How can a small helical binder grip a surface made largely of loops, where greasy side chains lie among acidic ones and exposed backbone? It has to cover the nonpolar patches without stranding polar groups away from water. That is the problem posed by this site on cyanobacterial photosystem II extrinsic protein V.

The target sequence is: LTEELRTFPINAQGDTAVLSLKEIKKGQQVFNAACAQCHALGVTRTNPDVNLSPEALALATPPRDNIAALVDYIKNPTTYDGFVEISELHPSLKSSDIFPKMRNISEDDLYNVAGYILLQPKVRGEQWG

The starting 82-residue minibinder is: GRETFFEVMDRLENRYPDDKDAFLAEMQRVVDERYETDPYIRRLIDRVGRDNIMAFFRIMYAAFVYERQGGPPEAFPRYAFQ

Co-folded model of the target and the binder:
Amino acid sequence: LTEELRTFPINAQGDTAVLSLKEIKKGQQVFNAACAQCHALGVTRTNPDVNLSPEALALATPPRDNIAALVDYIKNPTTYDGFVEISELHPSLKSSDIFPKMRNISEDDLYNVAGYILLQPKVRGEQWG
Amino acid sequence: GRETFFEVMDRLENRYPDDKDAFLAEMQRVVDERYETDPYIRRLIDRVGRDNIMAFFRIMYAAFVYERQGGPPEAFPRYAFQ
Repeated sequence: LTEELRTFPINAQGDTAVLSLKEIKKGQQVFNAACAQCHALGVTRTNPDVNLSPEALALATPPRDNIAALVDYIKNPTTYDGFVEISELHPSLKSSDIFPKMRNISEDDLYNVAGYILLQPKVRGEQWG
Repeated sequence: GRETFFEVMDRLENRYPDDKDAFLAEMQRVVDERYETDPYIRRLIDRVGRDNIMAFFRIMYAAFVYERQGGPPEAFPRYAFQ
């Protein structure tokens, strides 16, 4: 994994950050424990019309194609159009009592899993999403 | 106040730990009742879709069963499709 592949947008303004190999590895661990039950390979098993492809993330409301937006989503999950909060039906910091894998999730863990998600289309191509 | 869907799932998973059909039937009844009585839940169901919400409960029940059996978290996606 090159530094270029590990470089991601951190916000909607075009700023970027590089995640280390260690951060990517920790992001993978978080994803497998808390996200993969529905999102393995970037699909959404509960709603196949919406997935984690770069295109689907960019067309969300608000766009979720950067680290800060993905972190915000895991804190405050919504429907794809942004109008309805869905923390009752989606893993989040608000719903850690039902999603035990979300207990003790740190800000670093959120940052790392967001980077892991954005990495996957770069390394898996169309097999992700 | 009213139980969240998460609280209902937890209660019904424990009430029906070996009976997925009973769990899903009870979750269906809660969804139907709240659709009629709670404007927020009606809006949620209208936007997410009833089939998608029931698929969510199905996957969460499978995860509950898998973890009770001591399954490693990384293997769950394979388990859920068998």

All structures and outcomes here are computed from predicted interfaces, not measured. Each variant mutates the parent, meaning the best binder so far, and is compared with it.

## Positions 6, 52 and 60

What happens with F6K, N52M and M60E together? Binder Phe6 rests on target Ile98, binder Asn52 on target Thr46 and Asn47, and binder Met60 on target Phe99. The calculation strongly disfavors the variant and finds no reliable pose. Placing charges against two nonpolar residues is a plausible cause.

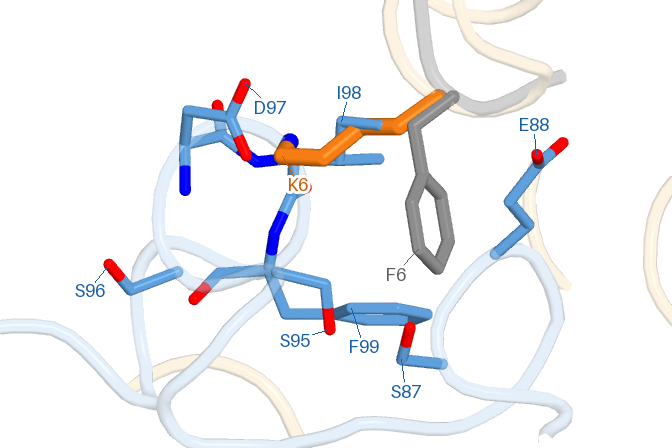
F6K on the parent's pose near target Ile98 and Phe99, with the old side chain gray, the new one orange and target residues blue. Here and below, any dashes link polar atoms that lie close in one sampled model; the text follows the consensus of the predictions, so the two can differ.

## Position 77

How does P77A fare, when the binder's helix 5 proline touches target Ala36? It is favored by the calculation and becomes the parent. Alanine keeps that contact, while binder Phe6 gains target His90 and Pro91 and binder Phe56 loses target Phe99. Removing the rigid ring may let the binder settle differently.

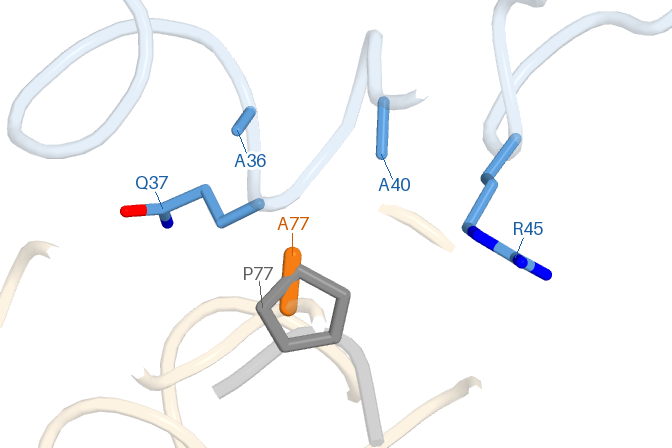
P77A beside target Ala36 and Gln37.

## Position 82

Does Q82N matter, given that the binder's terminal glutamine has no lasting target contact? The calculation disfavors it, and the pose becomes uncertain. The contacts do not explain why.

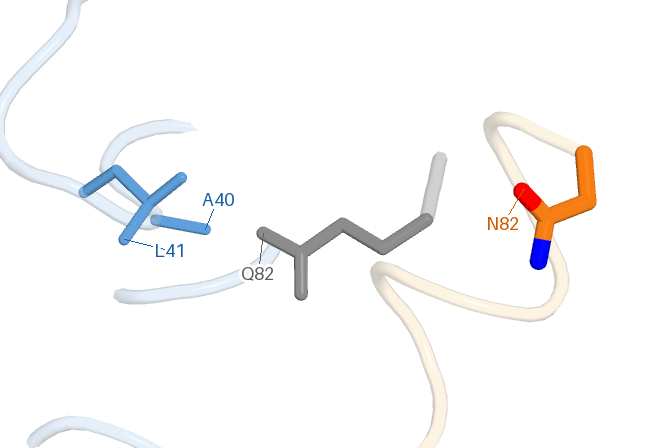
Q82N on the parent's pose, near target Ala40 and Leu41.

## Position 60

What does M60G do to helix 4, where binder Met60 lies against target Phe99? It is strongly disfavored, with no dependable pose. Glycine probably leaves the aromatic ring uncovered and may also loosen the helix.

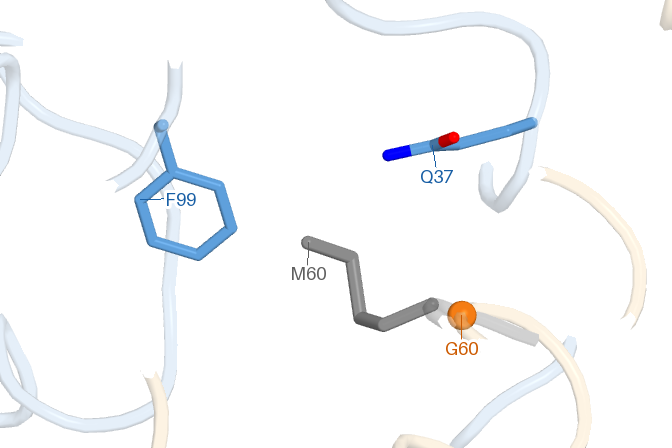
M60G with target Gln37 and Phe99.

## Positions 43 and 74

What about R43F with E74N? Binder Arg43 grazes target Val84, and binder Glu74 lies against target Asn32 and Ala33. The calculation comes down heavily against the pair and cannot place the binder confidently. These modest contacts do not reveal which mutation is responsible.

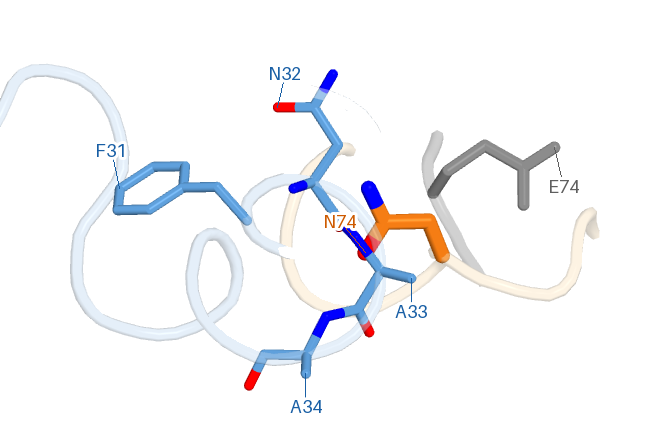
E74N on the parent's pose, near target Asn32 and Ala33.

## Positions 47, 55 and 77

How do R47M, A55S and A77L combine? Binder Arg47 forms a salt bridge with target Asp81 and touches Thr79, Phe83 and Val84. Binder Ala55 brushes target Thr46, and binder Ala77 meets target Ala36. The trio is strongly disfavored, leaving no trustworthy pose. Methionine cannot pair with the acid, and leucine may crowd its site.

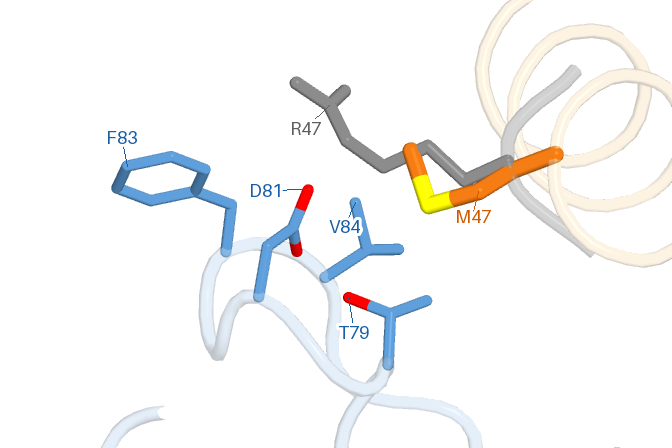
R47M with target Asp81, Phe83 and Val84.

## Positions 63 and 76

What follows from A63E and F76M? Binder Ala63 just reaches target Gln37 and Lys101, while binder Phe76 leans on that same glutamine. The calculation disfavors this variant, whose pose is unresolved. Any attraction between glutamate and the lysine may be outweighed by burying a charge or losing the ring.

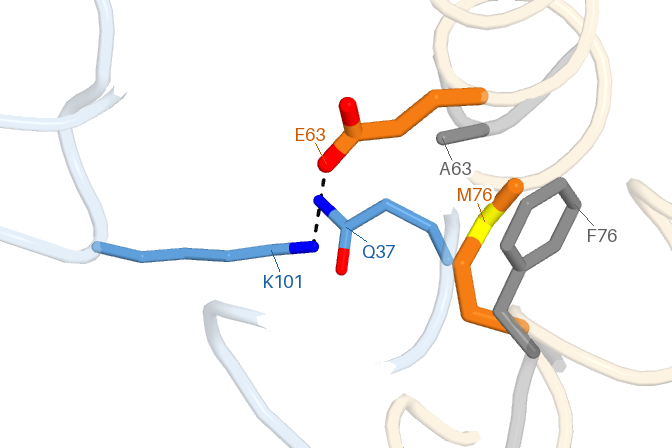
A63E and F76M beside target Gln37 and Lys101.

## Positions 41 and 47

What is the effect of I41T with R47K? Binder Ile41 skims target Glu88, and binder Arg47 pairs with target Asp81. The combination is disfavored. Threonine makes no steady contact, while lysine keeps the salt bridge but misses target Thr79 and Phe83. Charge alone may not replace arginine's broad, flat tip, though the threonine could share the blame.

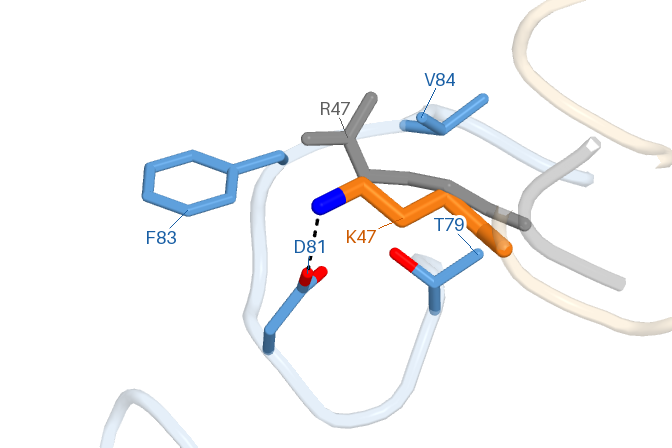
R47K with target Thr79, Asp81 and Phe83.

## Positions 6 and 43

Where do F6Q and R43M lead? Binder Phe6 nestles among target residues including Leu89, Pro91, Ile98 and Phe99, whereas binder Arg43 only grazes target Val84. The calculation strongly disfavors them and settles on no pose. Glutamine probably suits that greasy pocket poorly, as lysine may have, though neither is tested alone.

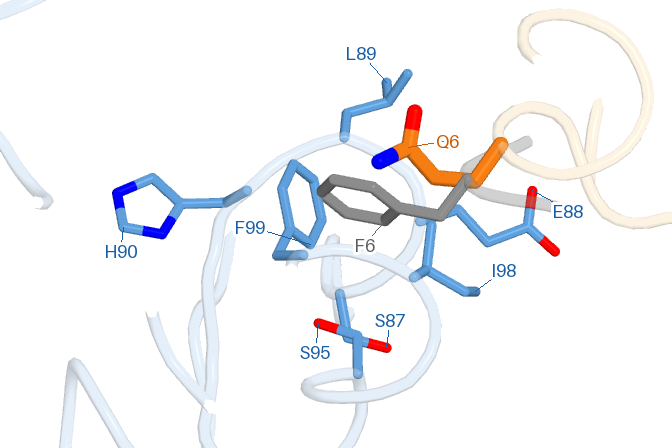
F6Q among target Leu89, Ile98 and Phe99.

## Positions 5 and 44

How are F5L and L44I received? Binder Phe5 touches target Glu88 and Leu89, with a backbone hydrogen bond to the former. Binder Leu44 covers target Val84, Ile86 and Leu89. The pair is heavily disfavored, and its placement is unreliable. Both replacements remain nonpolar, so altered shape is the likely problem at one site or both.

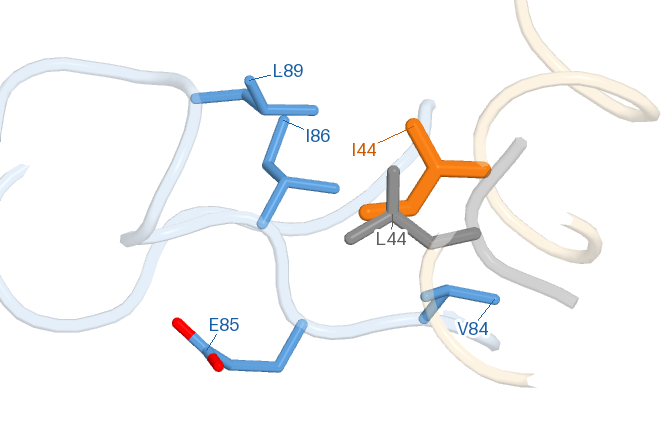
L44I against target Val84, Ile86 and Leu89.

## Positions 5 and 74

And F5L with E74R? Binder Phe5 sits on target Glu88 and Leu89, and binder Glu74 on target Asn32 and Ala33. The calculation strongly disfavors this pairing too, without a credible pose. The recurring F5L casts suspicion on losing the ring, but the charge reversal could also contribute.

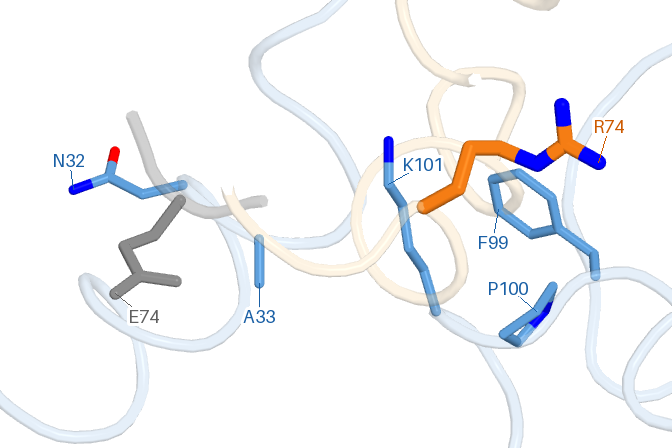
E74R on the parent's pose, near target Asn32, Ala33 and Lys101.

## Position 47

What does R47S do alone, replacing the binder arginine that bridges to target Asp81? It is disfavored, and no firm pose emerges. Serine presumably lacks both the charge and the reach to engage this loop.

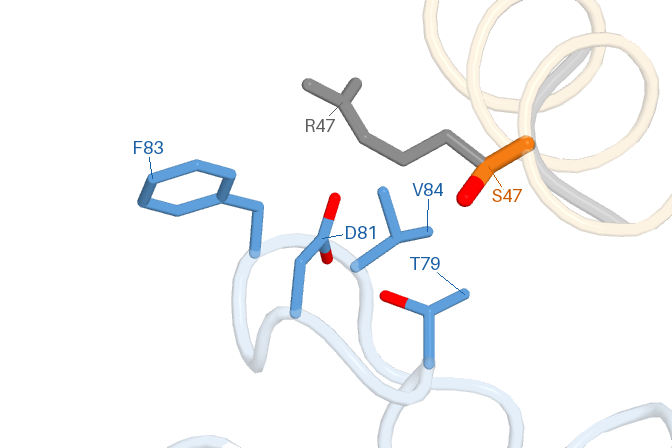
R47S with target Asp81 and Val84.

## Positions 60 and 81

What comes of M60Q and F81Y? Binder Met60 touches target Phe99, and binder Phe81 touches target Arg45. Strongly favored by the calculation, both pass into the parent. Glutamine retains the Phe99 contact, which glycine could not supply. Tyrosine keeps Arg45 and adds packing and a hydrogen bond to the backbone of target Gln37. That bond may explain the gain, although neither mutation is isolated.

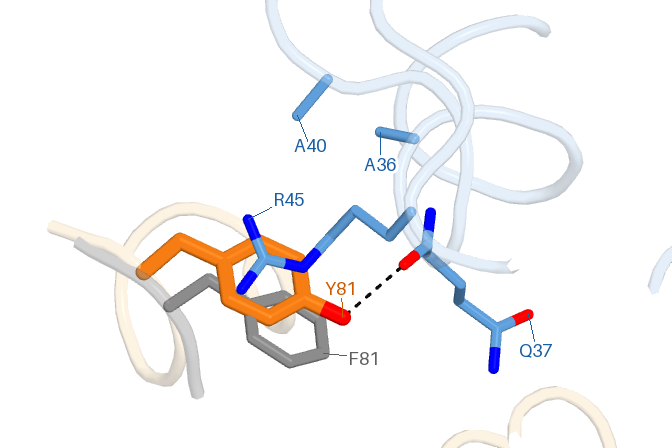
F81Y beside target Gln37 and Arg45.

## Position 55

Does A55Q make a difference where binder Ala55 only brushes target Thr46? The calculation is about indifferent, so the parent stays. Glutamine rests more fully on the threonine, but that extra contact apparently adds little.

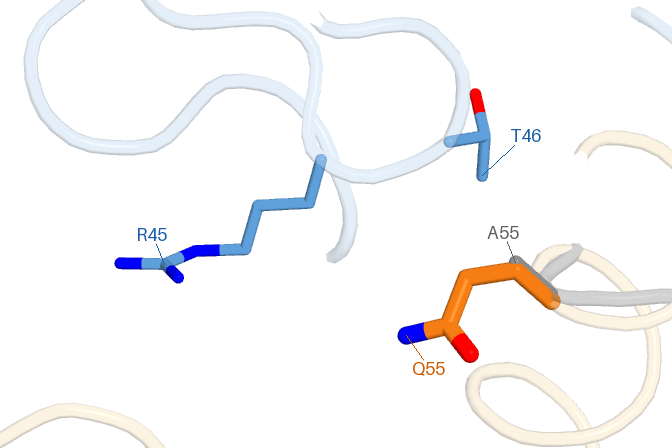
A55Q near target Arg45 and Thr46.

## Positions 5 and 78

How does F5Y fare alongside R78V? Binder Phe5 contacts target Glu88 and Leu89, while binder Arg78 has no persistent target partner. The variant is strongly disfavored and lacks a convincing pose. Position 5 may be particular about shape and polarity, though an indirect effect of valine is possible.

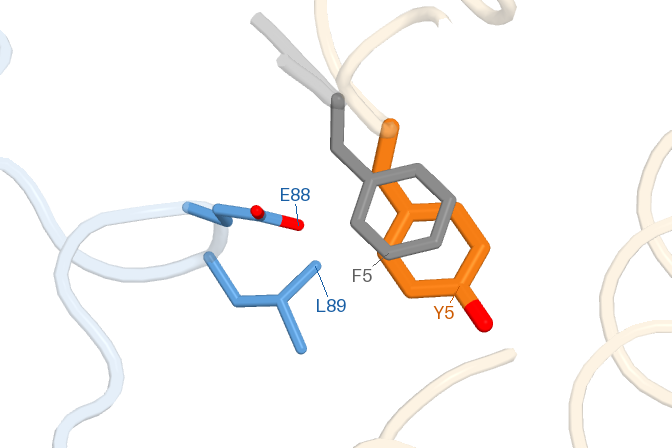
F5Y with target Glu88 and Leu89.

## Positions 4, 44 and 63

What do T4S, L44I and A63V bring? Binder Thr4 touches target Glu88, binder Leu44 now covers target Ile86 and Leu89, and binder Ala63 grazes target Gln37. The calculation favors the set, which is carried forward. Serine makes only light contact, isoleucine covers target Val84 and Ile86, and valine sits more fully on Gln37. Binder Asn52 also gains a hydrogen bond to target Asn47. Snugger packing may help, and L44I is evidently acceptable in this setting.

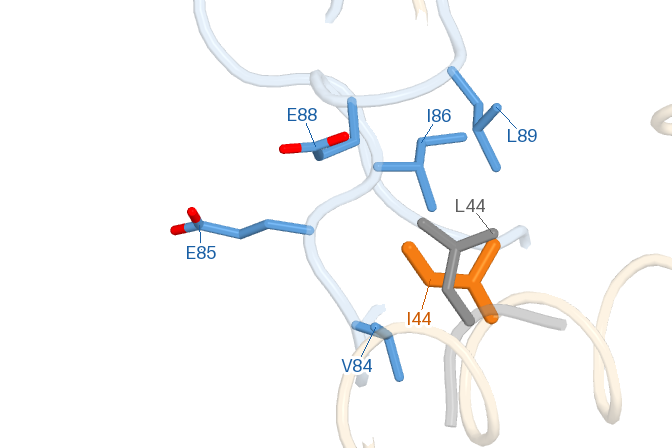
L44I among target Val84, Ile86 and Leu89.

## Positions 5 and 60

What if F5Y accompanies Q60E? Binder Phe5 touches target Leu89 and bonds through backbone to Glu88. Binder Gln60 lies on target Phe99 and now hydrogen-bonds to Gln37. The calculation is strongly against the variant, and its pose is undetermined. Glutamate adds charge beside a ring and cannot donate a hydrogen bond, but F5Y is equally suspect.

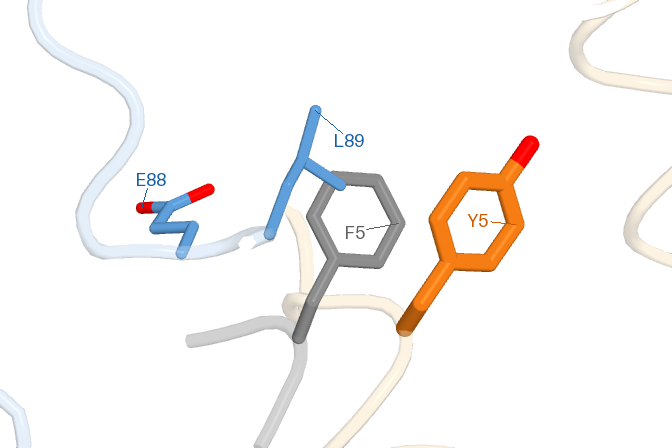
F5Y beside target Glu88 and Leu89.

## Position 47 again

How does R47E play out, where binder Arg47 touches target Thr79 and Val84 and pairs with Asp81? It is disfavored by the calculation. Glutamate keeps Thr79 but brings its negative charge close to Asp81, and binder Tyr40 and Ile44 lose target Val84. Repulsion replacing attraction is the likely cause.

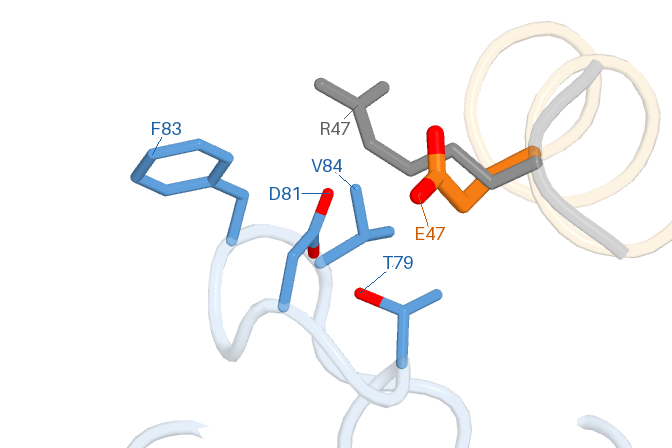
R47E facing target Thr79 and Asp81.

## Positions 40 and 53

What results from Y40H and I53V? Binder Tyr40 touches target Val84 and hydrogen-bonds to the backbone of Glu85, while binder Ile53 meets target Leu89. The calculation favors the pair, and both are kept. Histidine preserves the bond and lies against Glu85, and valine retains Leu89. Target Glu88 loses its bond to binder Phe5 and gains a salt bridge to binder Arg2, though binder Asp38 comes close too. The smaller side chains may allow a better overall seating.

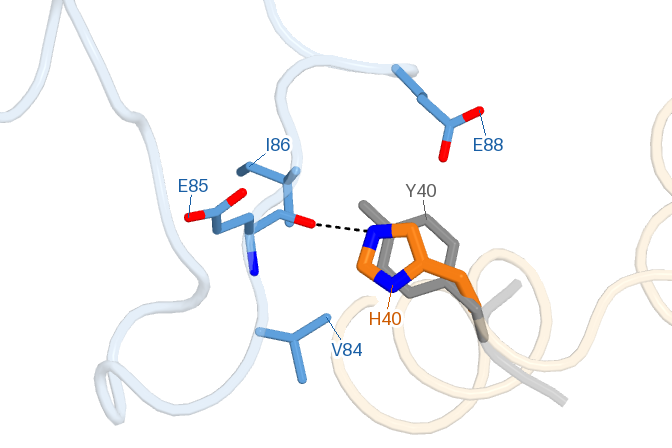
Y40H with target Val84 and Glu85.

## What does this target want?

The best design carries T4S, Y40H, L44I, I53V, M60Q, A63V, P77A and F81Y. It has a confidently predicted interface and is strongly favored over the start.

Its sequence is: GRESFFEVMDRLENRYPDDKDAFLAEMQRVVDERYETDPHIRRIIDRVGRDNVMAFFRIQYAVFVYERQGGPPEAFARYAYQ

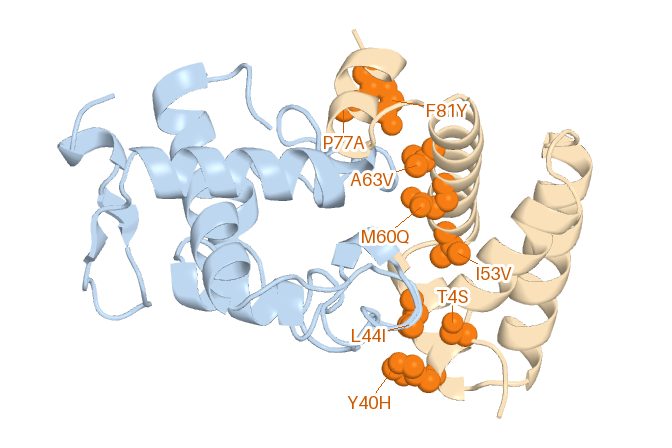
The final complex, with the target pale blue, the binder pale orange and side chains that differ from the start as orange spheres.

The predictions favor nonpolar cover for target Ile86, Leu89, Ile98 and Phe99, supplied by binder Phe5, Phe6, Ile44, Val53 and Phe57. They favor arginine at binder position 47, opposite target Asp81, and a long, uncharged side chain at 60, against target Phe99.

Around that core, the favored designs offer hydrogen bonds to exposed target backbone, from binder His40 to Glu85 and binder Tyr81 to Gln37. Alanine suits binder position 77, and valine fits at 63.

The predictions argue against glycine at binder position 60 and serine or glutamate at 47. Replacing binder Phe5, Phe6 or Glu74, or putting an acid at 60 or 63, also looks risky, though those mutations appear only in combinations.